Minibinder variants against Legionella spermidine synthase

Target, spermidine synthase from Legionella: MRWKTFAGRCIHRDMFDAKVHQNMVYRWLTLGSDALQTVINRRHPERSVLQYVQPLIFAAKTCPGDSCLLGLGGAGAAHALAPYLEGFQLDVVEQSLHVIEMAHTYFMTSRIRDLRVIHQEALFFLQHTDSRYQHMMIDLFNAHFFPRHCNSADFFKYCREVLLPGGVLAVNLANVEEQWPIFNLIRVHFQHCTIVMPVKGTANMVVLAYKGSSINPILSVLRQSARLKHLIWDAHWGYLAQINVSS

Starting binder: MIKEILRKHDNDSEETLDFIAAIILFFSRNAFARGADSTVFILELSNGKTVRLEVSRDGEVREL

Structure prediction before any mutation:
Amino acid sequence: MRWKTFAGRCIHRDMFDAKVHQNMVYRWLTLGSDALQTVINRRHPERSVLQYVQPLIFAAKTCPGDSCLLGLGGAGAAHALAPYLEGFQLDVVEQSLHVIEMAHTYFMTSRIRDLRVIHQEALFFLQHTDSRYQHMMIDLFNAHFFPRHCNSADFFKYCREVLLPGGVLAVNLANVEEQWPIFNLIRVHFQHCTIVMPVKGTANMVVLAYKGSSINPILSVLRQSARLKHLIWDAHWGYLAQINVSS
Amino acid sequence: MIKEILRKHDNDSEETLDFIAAIILFFSRNAFARGADSTVFILELSNGKTVRLEVSRDGEVREL
């Protein structure tokens, strides 16, 4: 990651401490820290750069359906999924109008045909929406931690309620100290039908949770995928999987 | 060493074996921090073989 964002020029800075940098190939967003919120390839935004993105979109990419993404950022996950939507809708929920404007101005969201951006807070959206989704992806991480009001049993209860039967929740967890407690909240609400995808070369892990009576349907999808590198069972975390993150 | 056990069952790349070993060590330390004295992993290798490992708090690794 370091070499891809090398020698960047700052092309935007504002009073909210949002910064946009670019070099000849890449453009990236930071929000109040040096942590990379999003990195896009300027010519090929659908080619994901941050390694957590492919695990995050894995289910939606493999089994297309109406999808909800909580957290827009610089639209890295939205771009990566867009070619695989097959006419299904992608709803993206973002609480910050400023982030929505940044994504539009600098991160090419107008190129994504079936995208709808919803300006709302994630928990409020889940509590009030009549929409139901085959896939839900959560990318709400700020520079340091998962939002406190979403780090709760109620949040994951509503995530499950908004999913269709057989639907998949995917959650990006970037903070090592939060990973175990949040994983436990997720798996309790999903009858332990979970798969954890540690992200090579980063602190991130992505948790997949399947809305069904057994893990077997989602394990079958994973085992049939040409992208599967390893499947490991751990006595405390259950299934751990690695997929190839280079598209 | 975890990689030595894995090599007995598969000739995968060193990069792949390094990552598997890193996963096992990370999740072992996580379990030890919560009070476990050992933890068990079951690995499905790309060649279809299954390997069962126990990692102990004292650093010992054994194939089951």

All structures and outcomes here are computed, not measured, and come from assessing the interface of a predicted complex.

Step 1. F19A changes the starting design, the first template. Binder Phe19, in the second helix, rests against target Pro198, Lys200 and Gln242. When it comes to F19A, predicted binding gets worse. The variant cannot be placed reliably on the target, probably because alanine gives up the ring's contacts and offers nothing in exchange. The template stays.

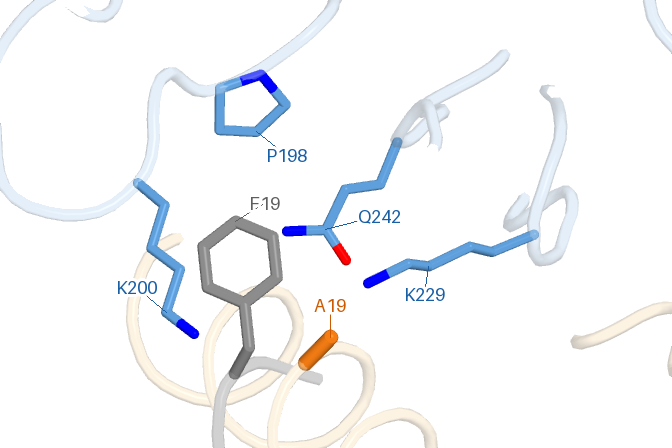
F19A beside target Pro198, Lys200, Lys229 and Gln242, with the old side chain gray, the new one orange and target residues blue. Throughout, dashed lines are the polar contacts of just the one model drawn; a bond that most other predictions lack is treated as absent in the text.

Step 2. S38N changes a serine in the binder's first strand that only grazes target His236. The takeaway for S38N: modelled binding holds about steady. Asparagine makes equally little contact, which suggests that neither residue contributes much here. The template keeps Ser38.

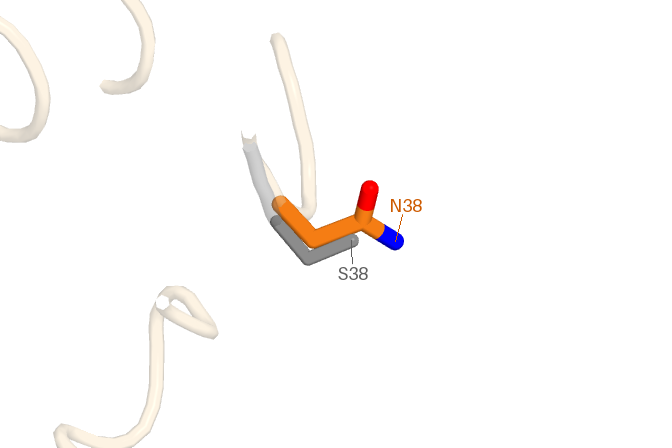
S38N, with no target residue near enough to draw.

Step 3. T16S removes a methyl group from binder Thr16, a second-helix residue lying against target His230. Predicted affinity after T16S: improved. Serine forms a hydrogen bond with the histidine, and its smaller size may let the helix settle more comfortably there. This variant becomes the template.

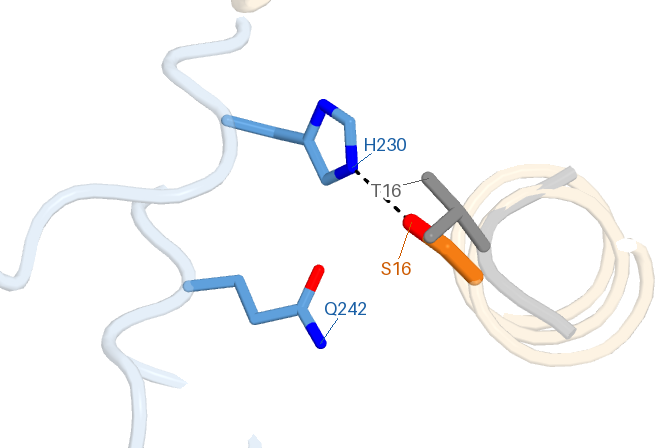
T16S near target His230 and Gln242.

Step 4. E15Q+F41R changes binder Glu15, which contacts target Lys200 and forms a salt bridge with it, and binder Phe41, a strand residue against target Ile232 and Asp234. With this pair, predicted binding gets much worse. No dependable pose emerges. Losing the charge pair or putting arginine beside a hydrophobic side chain could each be responsible. Neither change is kept.

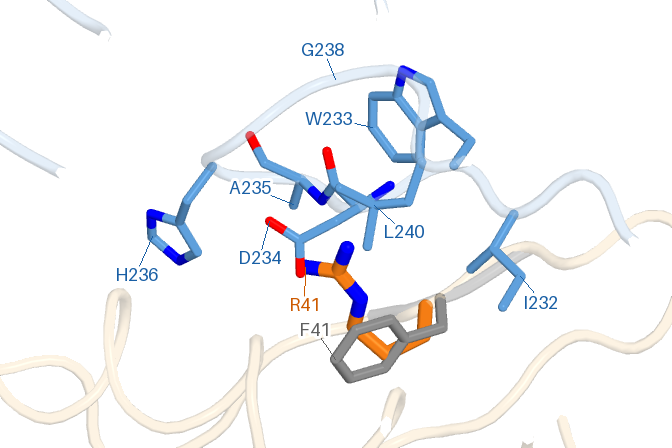
F41R, laid onto the earlier design's pose, near target residues including Ile232, Asp234 and Leu240.

Step 5. F19M+F27V replaces two rings on the binder's second helix. Phe19 touches target Pro198, Lys200 and Gln242, while Phe27 sits among target Pro198, Met205, Trp237 and Leu240. The takeaway: modelled binding deteriorates sharply. The binder's placement becomes uncertain. Valine may be too small for that hydrophobic patch, though its effect cannot be separated from methionine's. The template stays.

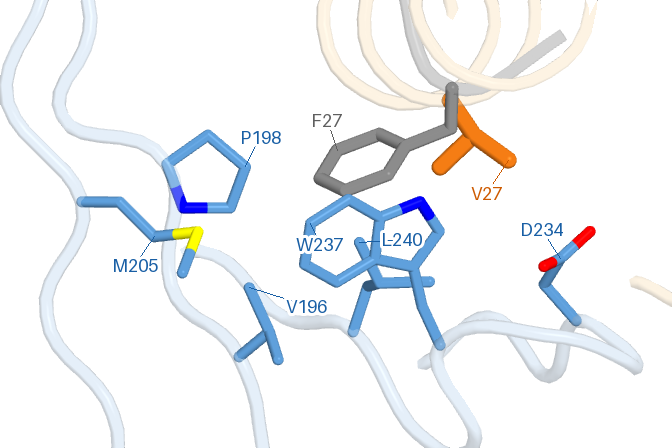
F27V among target Val196, Pro198, Met205, Asp234, Trp237 and Leu240.

Step 6. I20Y+I42M changes binder Ile20, on the helix against target His230, and binder Ile42, on the strand, which meets target Trp233 through packing and a backbone hydrogen bond. Expected affinity after the pair: greatly reduced. There is no trustworthy pose to inspect. Tyrosine might crowd the histidine, or flexible methionine might support the strand less well. Both are dropped.

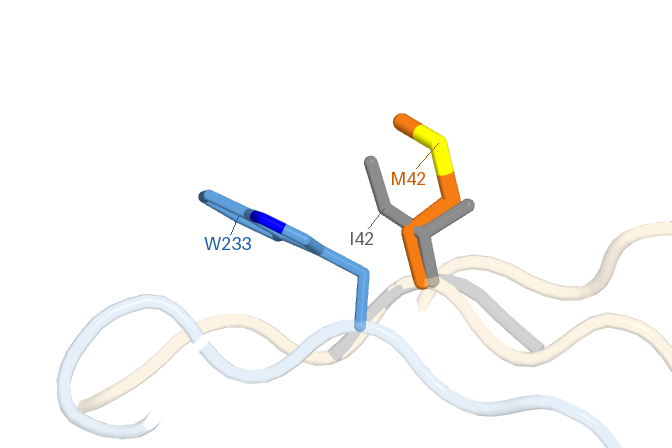
I42M, laid onto the earlier design's pose, beside target Trp233.

Step 7. L43V shortens binder Leu43, a strand residue touching target Ile232. When it comes to L43V, predicted binding gets better. Valine keeps that contact, while binder Glu15 stops packing against target Lys200. These contacts do not explain the gain, but valine's branching at the beta carbon generally suits strands. Val43 joins Ser16 in the template.

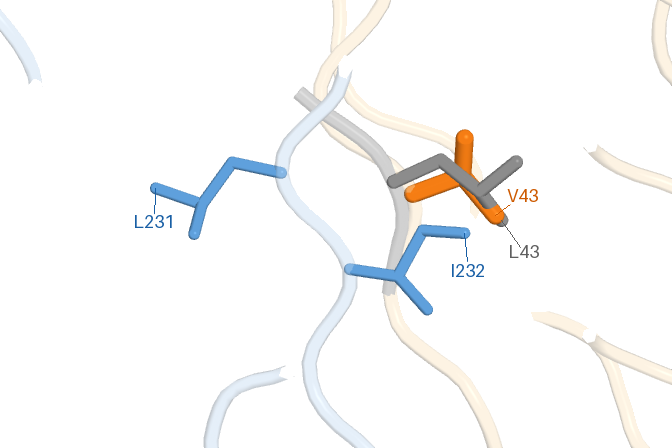
L43V beside target Leu231 and Ile232.

Step 8. S16Y puts an aromatic ring in place of binder Ser16, which hydrogen bonds to target His230. The takeaway for S16Y: computed binding deteriorates severely. Tyrosine lies against the histidine without the hydrogen bond. Since serine also outranks threonine, this position seems to prefer a small side chain. Ser16 stays.

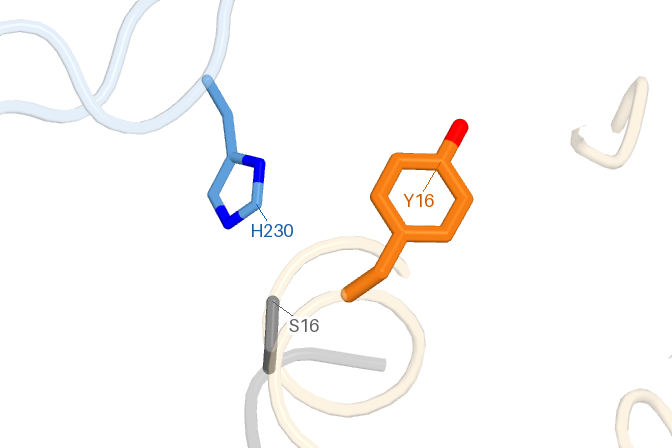
S16Y next to target His230.

Step 9. I42L swaps binder Ile42, which pairs with the backbone of target Trp233 and leans on that residue, for its isomer. Predicted affinity after I42L: reduced. Leucine retains both interactions, so the contacts give no clear cause. Moving the branch away from the beta carbon may make the strand less stable. The template keeps Ile42.

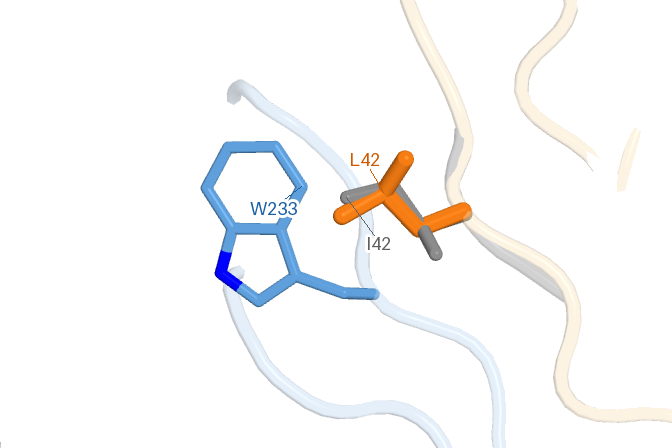
I42L beside target Trp233.

Step 10. F27Y adds a hydroxyl to binder Phe27, nestled among target Pro198, Met205, Trp237 and Leu240. With this change, modelled binding gets much worse. Tyrosine touches the same residues. The likely cost is pushing a polar group into a snug, nonpolar site, where it must shed water and may not fit. Phe27 stays.

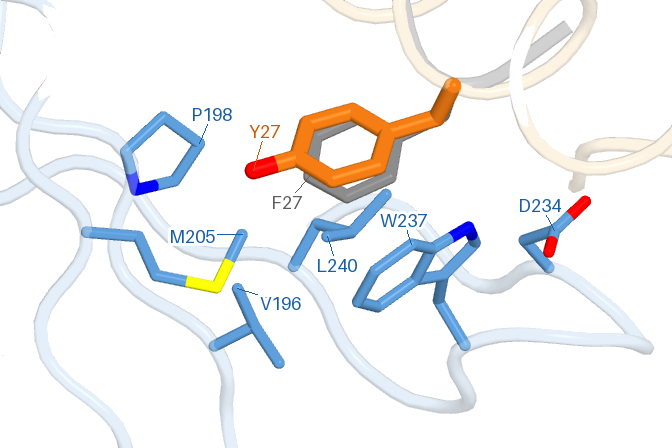
F27Y among target Val196, Pro198, Met205, Asp234, Trp237 and Leu240.

Step 11. F26E+E44V changes binder Phe26, which only brushes target Val176, Gln179 and Met205, and binder Glu44. The latter forms a salt bridge with target Arg223 and both packs and pairs backbones with target Leu231. The takeaway: predicted binding deteriorates greatly. The complex cannot be modelled with confidence. Valine cannot form the salt bridge, and a charge replacing Phe26 could unsettle the helix, so either may be at fault. Neither is kept.

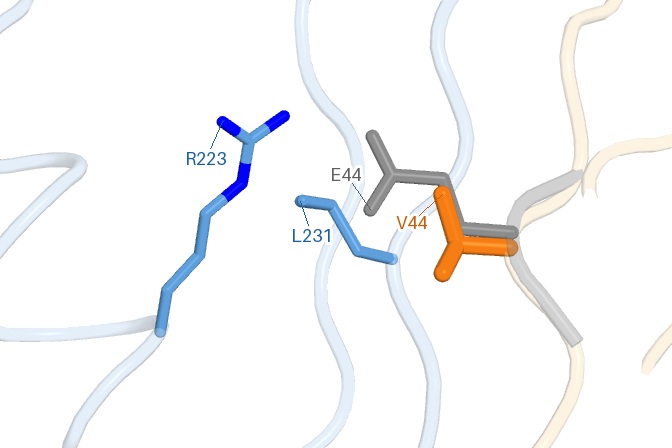
E44V near target Arg223 and Leu231.

Step 12. R34Q changes binder Arg34, a second-helix residue resting on target Trp180. Computed affinity after R34Q: reduced. Glutamine still touches the tryptophan and even adds a hydrogen bond to it. Arginine's long, positively charged side chain may suit the aromatic ring better, so a new hydrogen bond need not be a net gain. Arg34 stays.

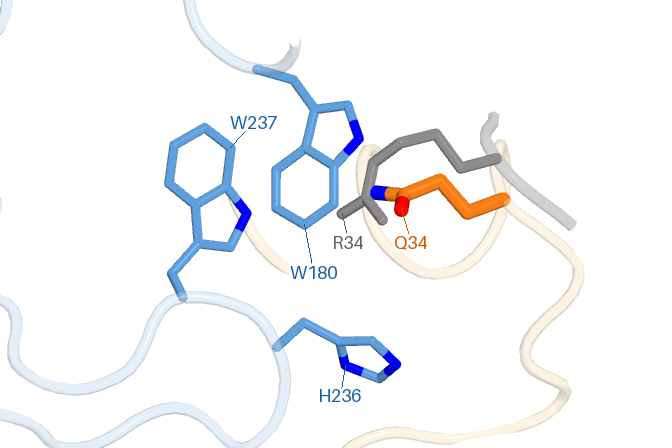
R34Q near target Trp180, His236 and Trp237.

Step 13. N30Q+I42E lengthens binder Asn30, on the helix against target Trp237, and puts a charge in place of binder Ile42, the strand partner of target Trp233. When it comes to this pair, predicted binding gets worse. Both positions keep their contacts, including the backbone hydrogen bond, leaving the cause unclear. Glutamate may suit the strand poorly, or glutamine may fit less neatly. The template stays.

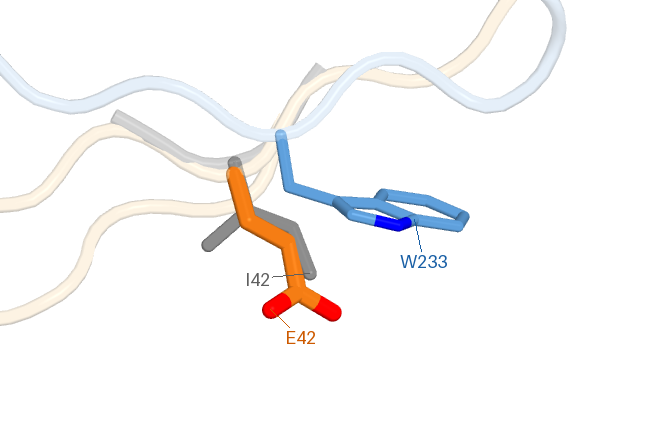
I42E beside target Trp233.

Step 14. D12K+F19L changes binder Asp12, a loop residue in faint contact with target His230, and binder Phe19, which now lies against target Lys200, His230 and Gln242. The takeaway: modelled binding deteriorates sharply. Lys12 finds no consistent partner, Leu19 keeps target Lys200 and His230 but loses Gln242, and binder Ser16 loses its hydrogen bond. Reduced packing or added positive charge near the target's lysines could be to blame. Both changes are dropped.

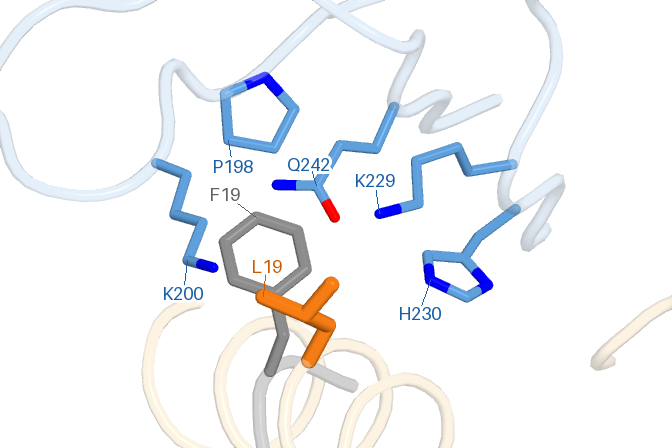
F19L near target Pro198, Lys200, Lys229, His230 and Gln242.

Step 15. F19E+I42V changes binder Phe19, against target Lys200, His230 and Gln242, and trims binder Ile42, paired with target Trp233. Predicted affinity after the pair: greatly improved. Glu19 packs against target Lys200 and His230, forms salt bridges with Lys200 and Lys229, and hydrogen bonds to His230. Val42 keeps both interactions with target Trp233. Elsewhere, binder Ile23 gains contact with target Gln242, binder Ser16 loses its hydrogen bond, and binder Ala31 leaves target His236. Charge pairing is a plausible source of the gain, although beta-branched valine may share the credit. Both changes enter the template.

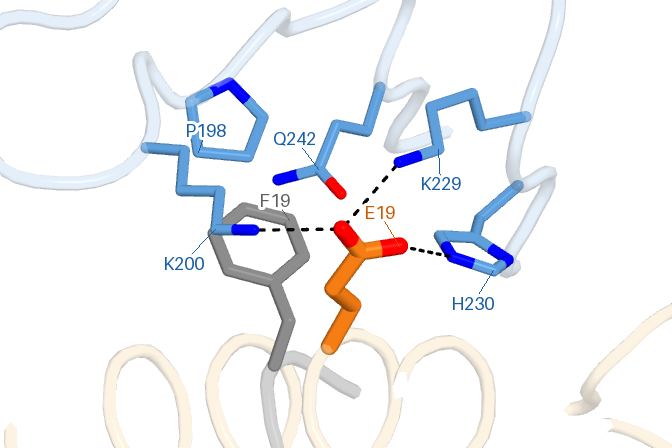
F19E near target Pro198, Lys200, Lys229, His230 and Gln242.

Step 16. I20N puts a polar amide in place of binder Ile20, which rests against target His230. With I20N, predicted binding gets much worse. Asparagine keeps the contact and adds a hydrogen bond, and binder Ala31 again touches target His236, so the contacts do not account for the drop. Asparagine is less hydrophobic and a poorer helix former, which may outweigh those additions. Ile20 stays.

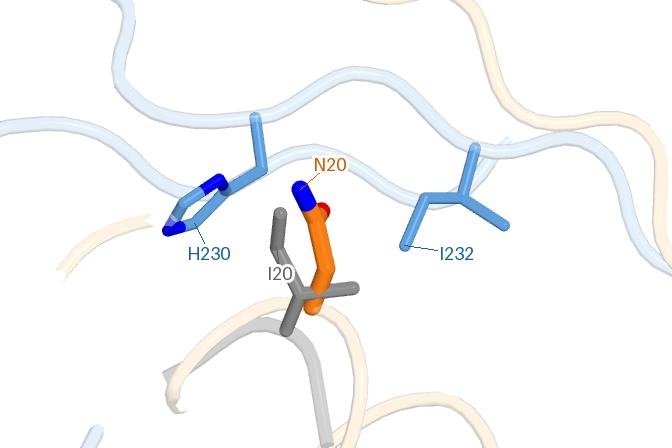
I20N near target His230 and Ile232.

The best design overall is the variant from step 15, which carries T16S+F19E+I42V+L43V. It is predicted to bind far better than the start, and its interface is modelled with confidence.

Final binder: MIKEILRKHDNDSEESLDEIAAIILFFSRNAFARGADSTVFVVELSNGKTVRLEVSRDGEVREL

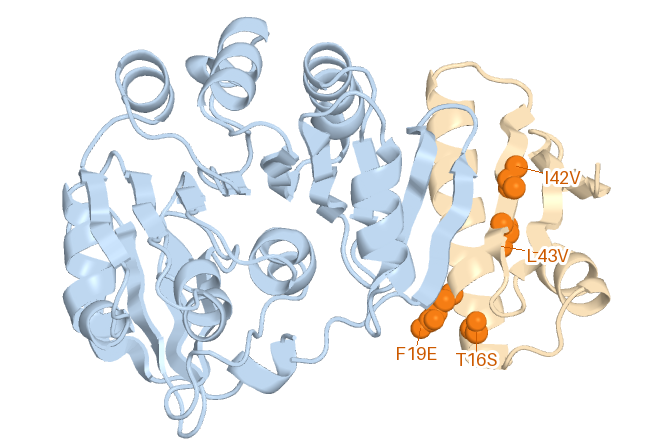
The whole final complex, with the target pale blue, the binder pale orange and the side chains that differ from the start as orange spheres.

The predictions favor a binder that presents a strand and a helix to this target. On the strand, binder Val40, Val42 and Glu44 pair with the backbones of target Ala235, Trp233 and Leu231, and binder Thr39 hydrogen bonds to target His236. Beta-branched hydrophobic residues fare better than leucine at binder positions 42 and 43. The best design also keeps Phe41 against target Ile232 and Asp234, and Glu44 bridged to target Arg223, though neither is tested alone.

On the helix, the predictions favor phenylalanine at 27 for the nonpolar patch of target Val196, Pro198, Met205, Trp237 and Leu240, flanked by binder Ile23 and Asn30. They also favor a small residue at 16, hydrophobic isoleucine at 20 beside target His230, and arginine at 34 against target Trp180. Glutamate at 19, tested only alongside Val42, complements target Lys200 and Lys229.

The changes to avoid in the binder are a bulky ring at 16, truncation to alanine at 19, a hydroxyl on the ring at 27, and amides at 20 or 34, which gain a hydrogen bond yet lower predicted affinity.